Side-chain swaps in a minibinder against an Aliivibrio DUF1090 protein

The starting design is a 66-residue minibinder that lays two helices, and the loop joining them, against a mostly helical surface of a DUF1090 domain-containing protein from Aliivibrio.

Target sequence: MKKKTSRLFFISAMSCSGLLFGLSTAQAAATLDCSTQVGCAQKSCEIEKQISIAEENGNDHKVAGLNIALTEVTTYCTNDDIKGDLREEIEELNEEIAENHSDLIEAKQDQKEDKIKKYQQKIAEKEQKIDDLKKELLRIK

Starting binder: FAFHLVDLDKLTPGQAAKFYKLFYRYEQIMKALELYKGRKRKKRRRAERDLAEFKRDFFEWVRSLQ

Backbone model:
Amino acid sequence: MKKKTSRLFFISAMSCSGLLFGLSTAQAAATLDCSTQVGCAQKSCEIEKQISIAEENGNDHKVAGLNIALTEVTTYCTNDDIKGDLREEIEELNEEIAENHSDLIEAKQDQKEDKIKKYQQKIAEKEQKIDDLKKELLRIK
Amino acid sequence: FAFHLVDLDKLTPGQAAKFYKLFYRYEQIMKALELYKGRKRKKRRRAERDLAEFKRDFFEWVRSLQ
Repeated sequence: MKKKTSRLFFISAMSCSGLLFGLSTAQAAATLDCSTQVGCAQKSCEIEKQISIAEENGNDHKVAGLNIALTEVTTYCTNDDIKGDLREEIEELNEEIAENHSDLIEAKQDQKEDKIKKYQQKIAEKEQKIDDLKKELLRIK
Repeated sequence: FAFHLVDLDKLTPGQAAKFYKLFYRYEQIMKALELYKGRKRKKRRRAERDLAEFKRDFFEWVRSLQ
């Protein structure tokens, strides 16, 4: 699948000497750098990455289907919705931690040492997840 | 899942694109189900509801192919 070289992609900053052959991949790599993007832009980036893979595999129908999915994201996704989803997840995790604390109290009363360790680990994992979500939430304007 | 019920070779280009859009949607739902595995409440139930809705939409679409 050589669609990336379709038309005159060669294009824009066509620089002049042909030895610059590989620069077009730098632009694709920039659009595929999803680790630094947040919110809706990250969702779009992940779909564009899958589109690039489908293009390399010559699967034109998959490219078309993924472009439809990409259009839905670019049309309907808002960062406010993403932030709302993150806040809702944090709220749910806090509720689960409260339940885990009740379970931990019961396990301590019953002296069930393996249950004590289990619930302590569940609480710690969820507290870490909340911290990660709060950091992600701060990254989204 | 029942993607084998669809013969890609018999689809029009638009139908094949729809197949892959549905496949992508399924993949996102399965990622959410795995991410929220063991969670008790809203996020897990949302992912389960999304799967049920996907199954309904997929089989409606399959019927539309004849």

Along the binder's first helix, P13 and A16 rest on target H61, A17 on target A64, and K21 on target G65, I68 and E72. Binder Y20 hydrogen-bonds to target N59, and Y24 sits against target I47, Q50, L66 and A69. Farther on, the binder's basic stretch from R39 to K43 faces an acidic target surface running from D85 to E99.

Nothing here is measured at the bench: structures and outcomes alike are computed predictions. Each variant carries swaps in the binder and is compared with the reference, meaning the best design up to that point.

With L35->R, the predicted affinity for the target falls sharply. L35, late in the first helix, has no steady target contact, and the arginine version cannot be placed reliably, so the contacts offer no explanation. The start remains the reference.

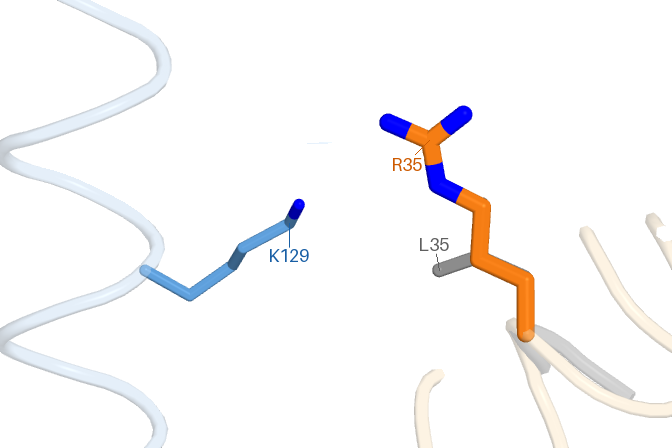
L35->R laid onto the earlier pose near target K129, with the old side chain gray, the new one orange and the target's residues blue. Dashes in these pictures mark polar contacts in a single prediction; the discussion ignores those that don't recur across predictions.

Given A17->I + R39->E, the binder is expected to bind far worse, and no dependable pose emerges. In the reference, loop residue R39 forms salt bridges with target E89, E92 and E96, so a glutamate there would probably be repelled. Isoleucine may also crowd target A64, and the two effects cannot be separated.

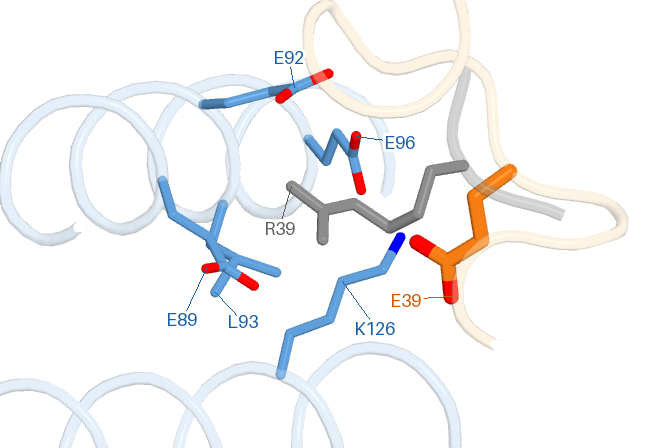
R39->E laid onto the earlier pose, with target E89, E92, L93, E96 and K126.

Variant K21->A is predicted to be affinity-enhancing. Alanine gives up the salt bridge to target E72 but still lies against G65 and I68. The binder shifts, and its R39 loses touch with target E92 and L93. Those losses hardly explain a gain, though alanine's strong preference for helices may contribute. This becomes the reference.

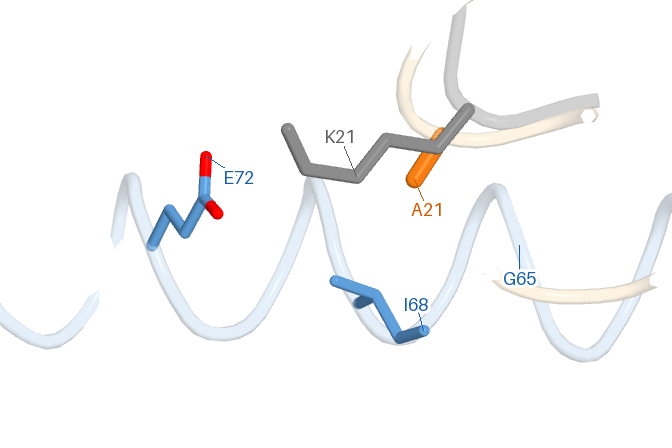
K21->A beside target G65, I68 and E72.

With A17->G + R46->H, modelled affinity drops steeply. Glycine lacks the methyl group that rested on target A64 and only grazes that helix. In the binder's second helix, histidine loses the salt bridges R46 made with target D85 and E88, and the pose moves. Either loss could matter, as could glycine's tendency to loosen a helix.

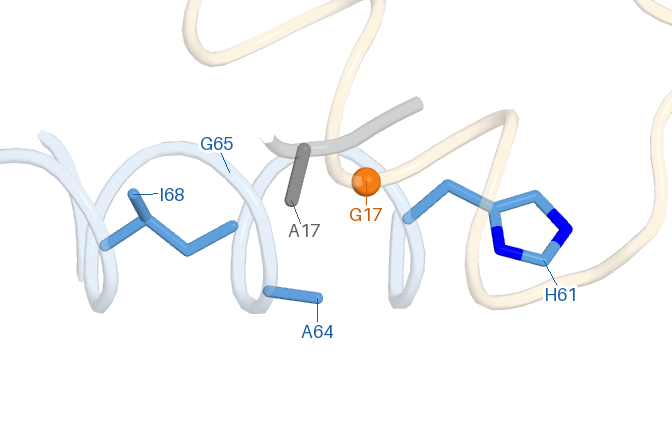
A17->G with target H61, A64, G65 and I68.

If the binder is given P13->L + K40->E, it is predicted to bind much more weakly. Leucine touches target H61 just as proline does. In the loop, K40 lay against target E96, whereas glutamate, despite a backbone hydrogen bond there and contact with L93, brings its charge close to target E89. Repulsion is a plausible cause, but neither swap is tested alone.

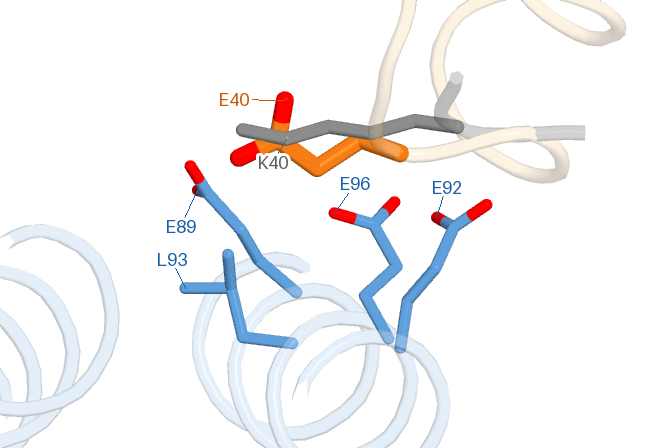
K40->E among target E89, E92, L93 and E96.

Variant K43->L comes out as strongly affinity-enhancing in the prediction. Near the start of the second helix, lysine hydrogen-bonded to the target's D85 backbone and lay along E88, E89 and E92. Leucine settles against D85, E88 and E89, and binder Y36 picks up contact with target E89. Acidic side chains have nonpolar stems, and leucine probably covers these well. The new reference carries K21->A + K43->L.

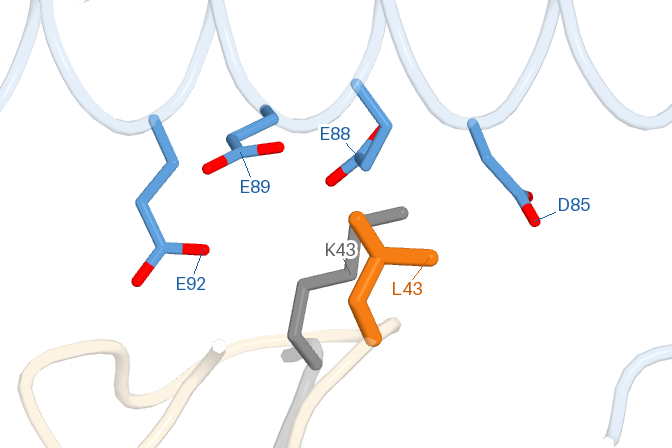
K43->L against target D85, E88, E89 and E92.

With A16->L, computed affinity falls. Both residues touch target H61 from the first helix, so the larger one finds no new partner. The binder shifts, and its Q28 and Y36 come away from target F9 and E89, respectively. The cost may lie in that rearrangement, some distance from the swap.

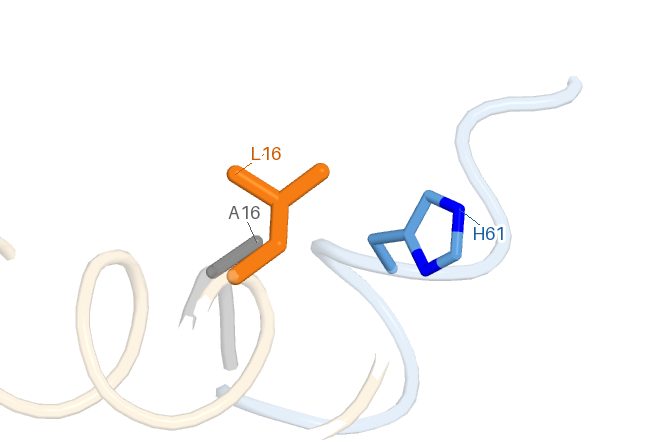
A16->L next to target H61.

Given L35->R + R41->G, the binder is expected to bind better. L35 only brushed target I11 and K129, while arginine forms a salt bridge with E89, albeit near the like charge of K129. In the loop, glycine surrenders R41's salt bridge to target E95 and most of its contact with E92, and the pose shifts.

L35->R alone did badly in the starting design, so its effect seems to depend on context, perhaps a more flexible loop or the swaps already adopted. Neither change can take sole credit, and both join the reference.

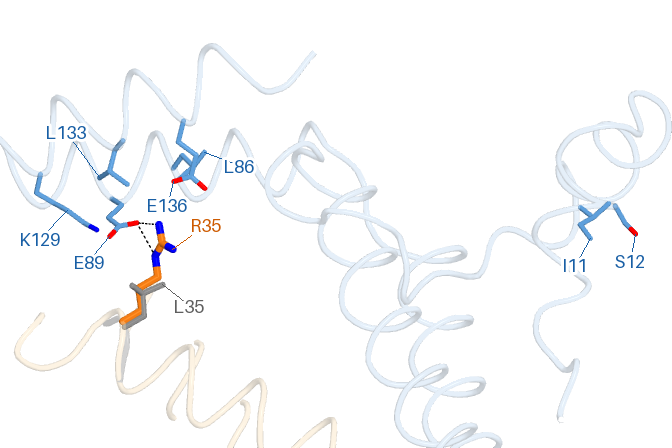
L35->R with nearby target residues including I11, E89 and K129.

Variant A21->G + R46->P is predicted to be severely affinity-lowering. Glycine loses target I68 and scarcely reaches G65, while proline removes the salt bridge to target D85. As the binder moves, its R39 lets go of target E92 and L93. Glycine and proline are both poor helix formers, so weakened helices are a reasonable suspicion.

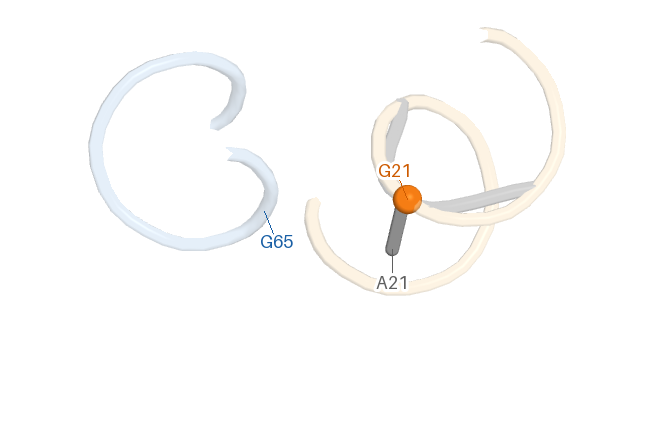
A21->G near target G65, with the old binder laid onto the new pose.

With A16->M + Y24->Q, predicted affinity declines. Methionine keeps alanine's contact with target H61. Glutamine still reaches target L66 and A69 but loses I47 and Q50, which suggests that this largely nonpolar patch prefers a broad aromatic ring. The methionine may share the blame.

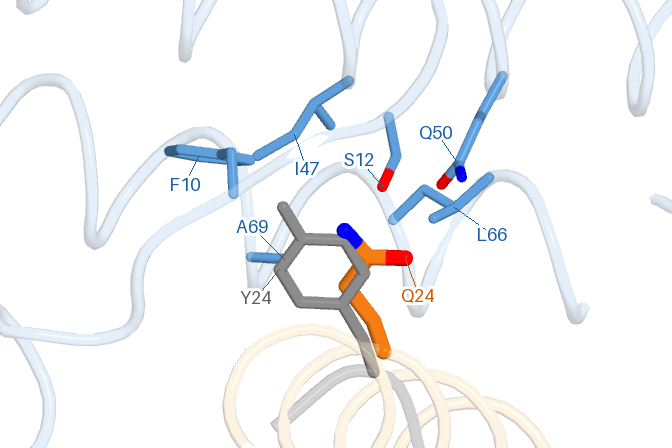
Y24->Q with target residues including I47, Q50, L66 and A69.

If the binder is given A17->L, the expectation is weaker binding. Leucine touches target G65 as well as A64, but the pose shifts. Position 17 faces the target helix closely, and alanine may simply be the size that fits, a reading consistent with the earlier pairs containing isoleucine and glycine.

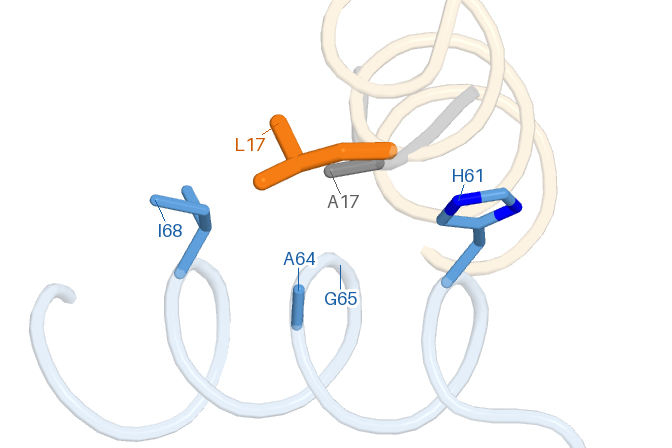
A17->L facing target H61, A64, G65 and I68.

Variant P13->S + L43->Y is computed to lower affinity by a wide margin. Serine keeps little of proline's contact with target H61. Tyrosine retains leucine's partners and adds hydrogen bonds to target E88 and the D85 backbone, so extra bonds are no guarantee of improvement. The loss at H61, the ring's bulk or both could be responsible.

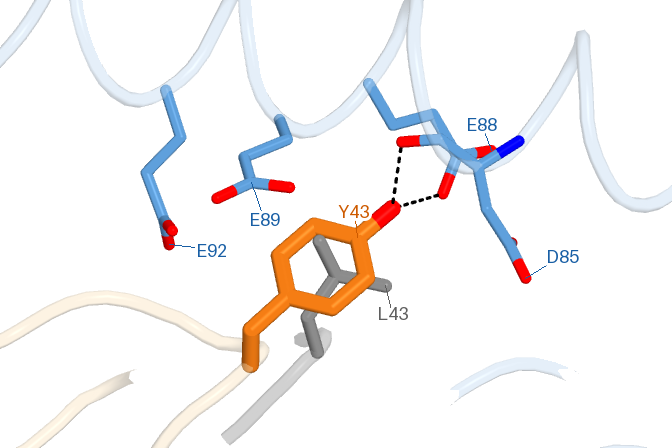
L43->Y against target D85, E88, E89 and E92.

With A21->Y + K42->Y, modelled affinity stays about where it was. Binder Y21 keeps target G65 and I68, adds A69 and hydrogen-bonds to E72. At the head of the second helix, Y42 loses lysine's salt bridge to target E88 but keeps the backbone hydrogen bond to E92. The changes may cancel or may each matter little, and the reference stands.

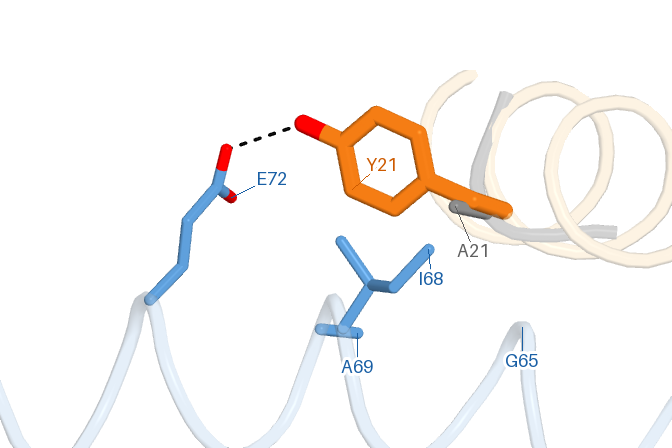
A21->Y with target G65, I68, A69 and E72.

Given L43->M, the binder is predicted to bind much as before. Methionine covers target D85 and E88 and trades E89 for E92, where it also makes a backbone hydrogen bond. This supports the idea that an aliphatic, nonpolar side chain suits the site. Leucine stays in the reference.

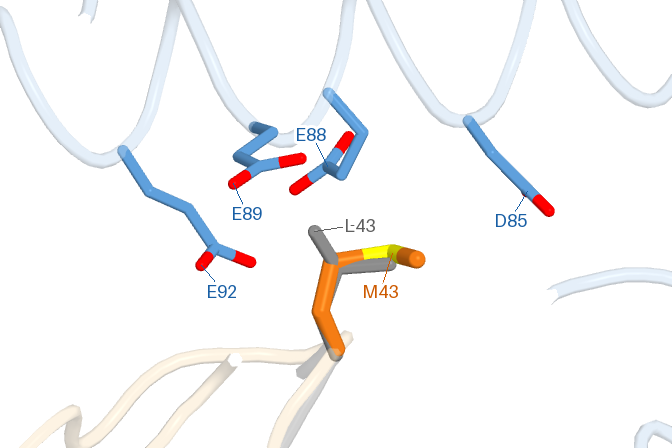
L43->M with target D85, E88, E89 and E92, the old binder laid onto the new pose.

Variant R46->N is modelled as affinity-preserving. The salt bridge to target D85 disappears and asparagine finds no lasting partner, while binder L43 gains contact with target E92. The bridge therefore looks dispensable here. The earlier setbacks involving position 46 more likely reflect the accompanying glycines or the particular replacement, especially proline.

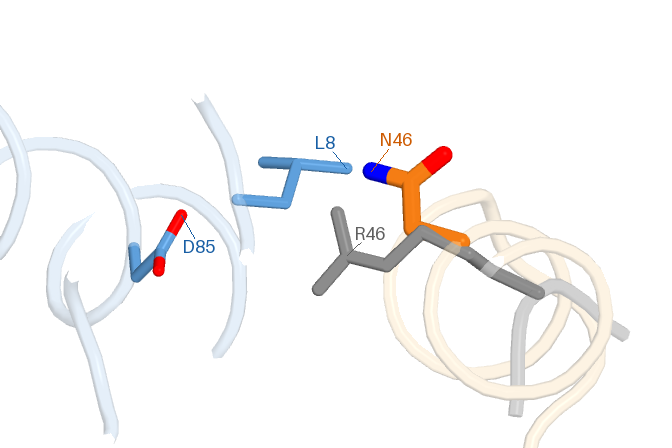
R46->N near target L8 and D85.

With A21->Y + R46->A, predicted affinity is essentially unchanged. Tyrosine again extends to target A69 and E72, alanine drops the bridge to D85, and the pose shifts. Since losing that bridge alone made little difference, tyrosine's added contacts apparently buy little too. Neither swap is kept.

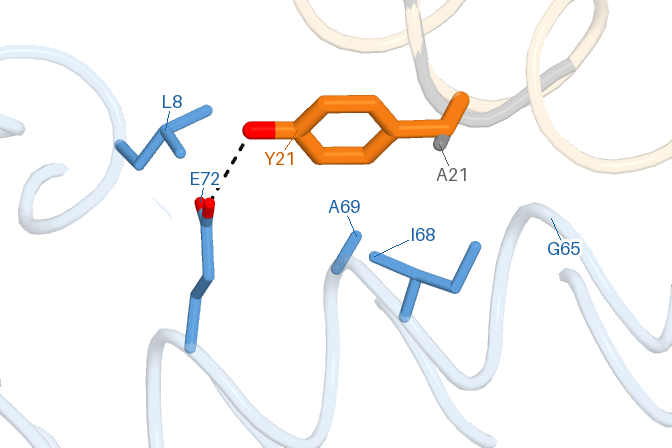
A21->Y with target L8, G65, I68, A69 and E72.

If the binder is given A16->K + K42->E, it is expected to bind about equally well. Binder K16 still touches target H61, and E42 loses the salt bridge to target E88 while retaining the backbone bond to E92, in a shifted pose. It appears that position 16 can take some longer side chains, and that not every positive charge facing the acidic surface is needed. The reference is unchanged.

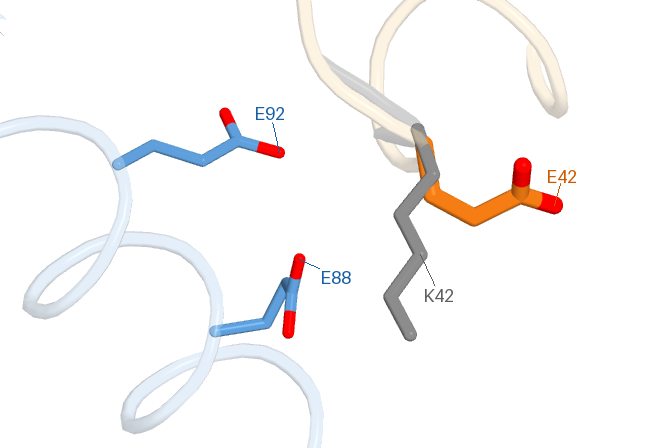
K42->E beside target E88 and E92.

Variant R35->E is predicted to preserve affinity. Arginine pairs with target E89 and sits uncomfortably near K129, and glutamate does the reverse. With opposite target charges on either side, each residue gets both attraction and repulsion, which could explain the tie. Arginine is retained.

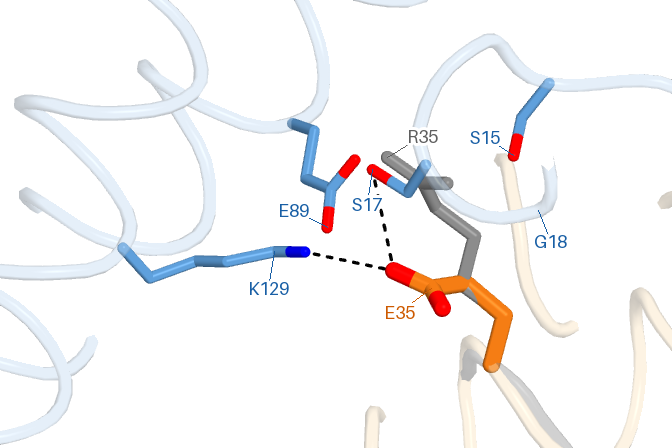
R35->E with target residues including E89 and K129, the old binder laid onto the new pose.

The best design overall carries K21->A + L35->R + R41->G + K43->L. It is predicted to bind far better than the start, and its interface is modelled with confidence.

Final binder: FAFHLVDLDKLTPGQAAKFYALFYRYEQIMKALERYKGRKGKLRRRAERDLAEFKRDFFEWVRSLQ

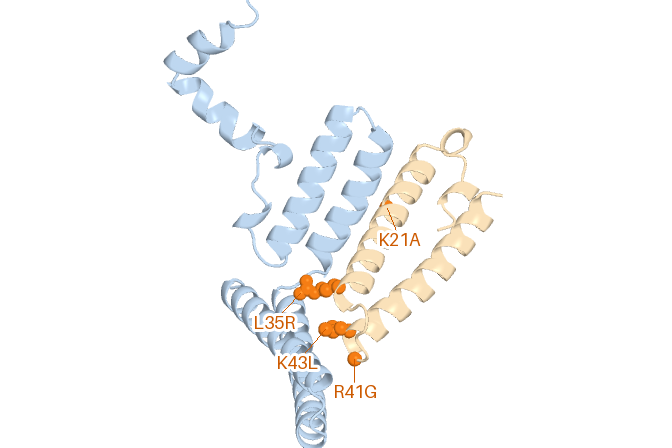
The whole final complex, with the target pale blue, the binder pale orange and the side chains that differ from the start as orange spheres.

The predictions favor a binder that fits two different surfaces. Against the target's H61 to A69 stretch, the first helix does best with alanine at 17 and a small residue such as alanine at 21, although tyrosine is tolerated at 21. Binder P13, A16 and Y24 are worth keeping, bearing in mind that 13 and 24 were changed only in pairs. Y20 also sits in this interface but was never varied.

Against the target's acidic helix, the predictions favor leucine or methionine at binder position 43, the clearest single gain being lysine to leucine, and they point to keeping R39 for target E92 and E96. Position 35 accepts either charge in the design with G41, while the salt bridges from 42 and 46 appear optional. They argue against leucine at 16 or 17 and, on the less certain evidence of paired swaps, against acidic residues at 39 or 40, tyrosine at 43, glycine at 17 or 21, and proline at 46.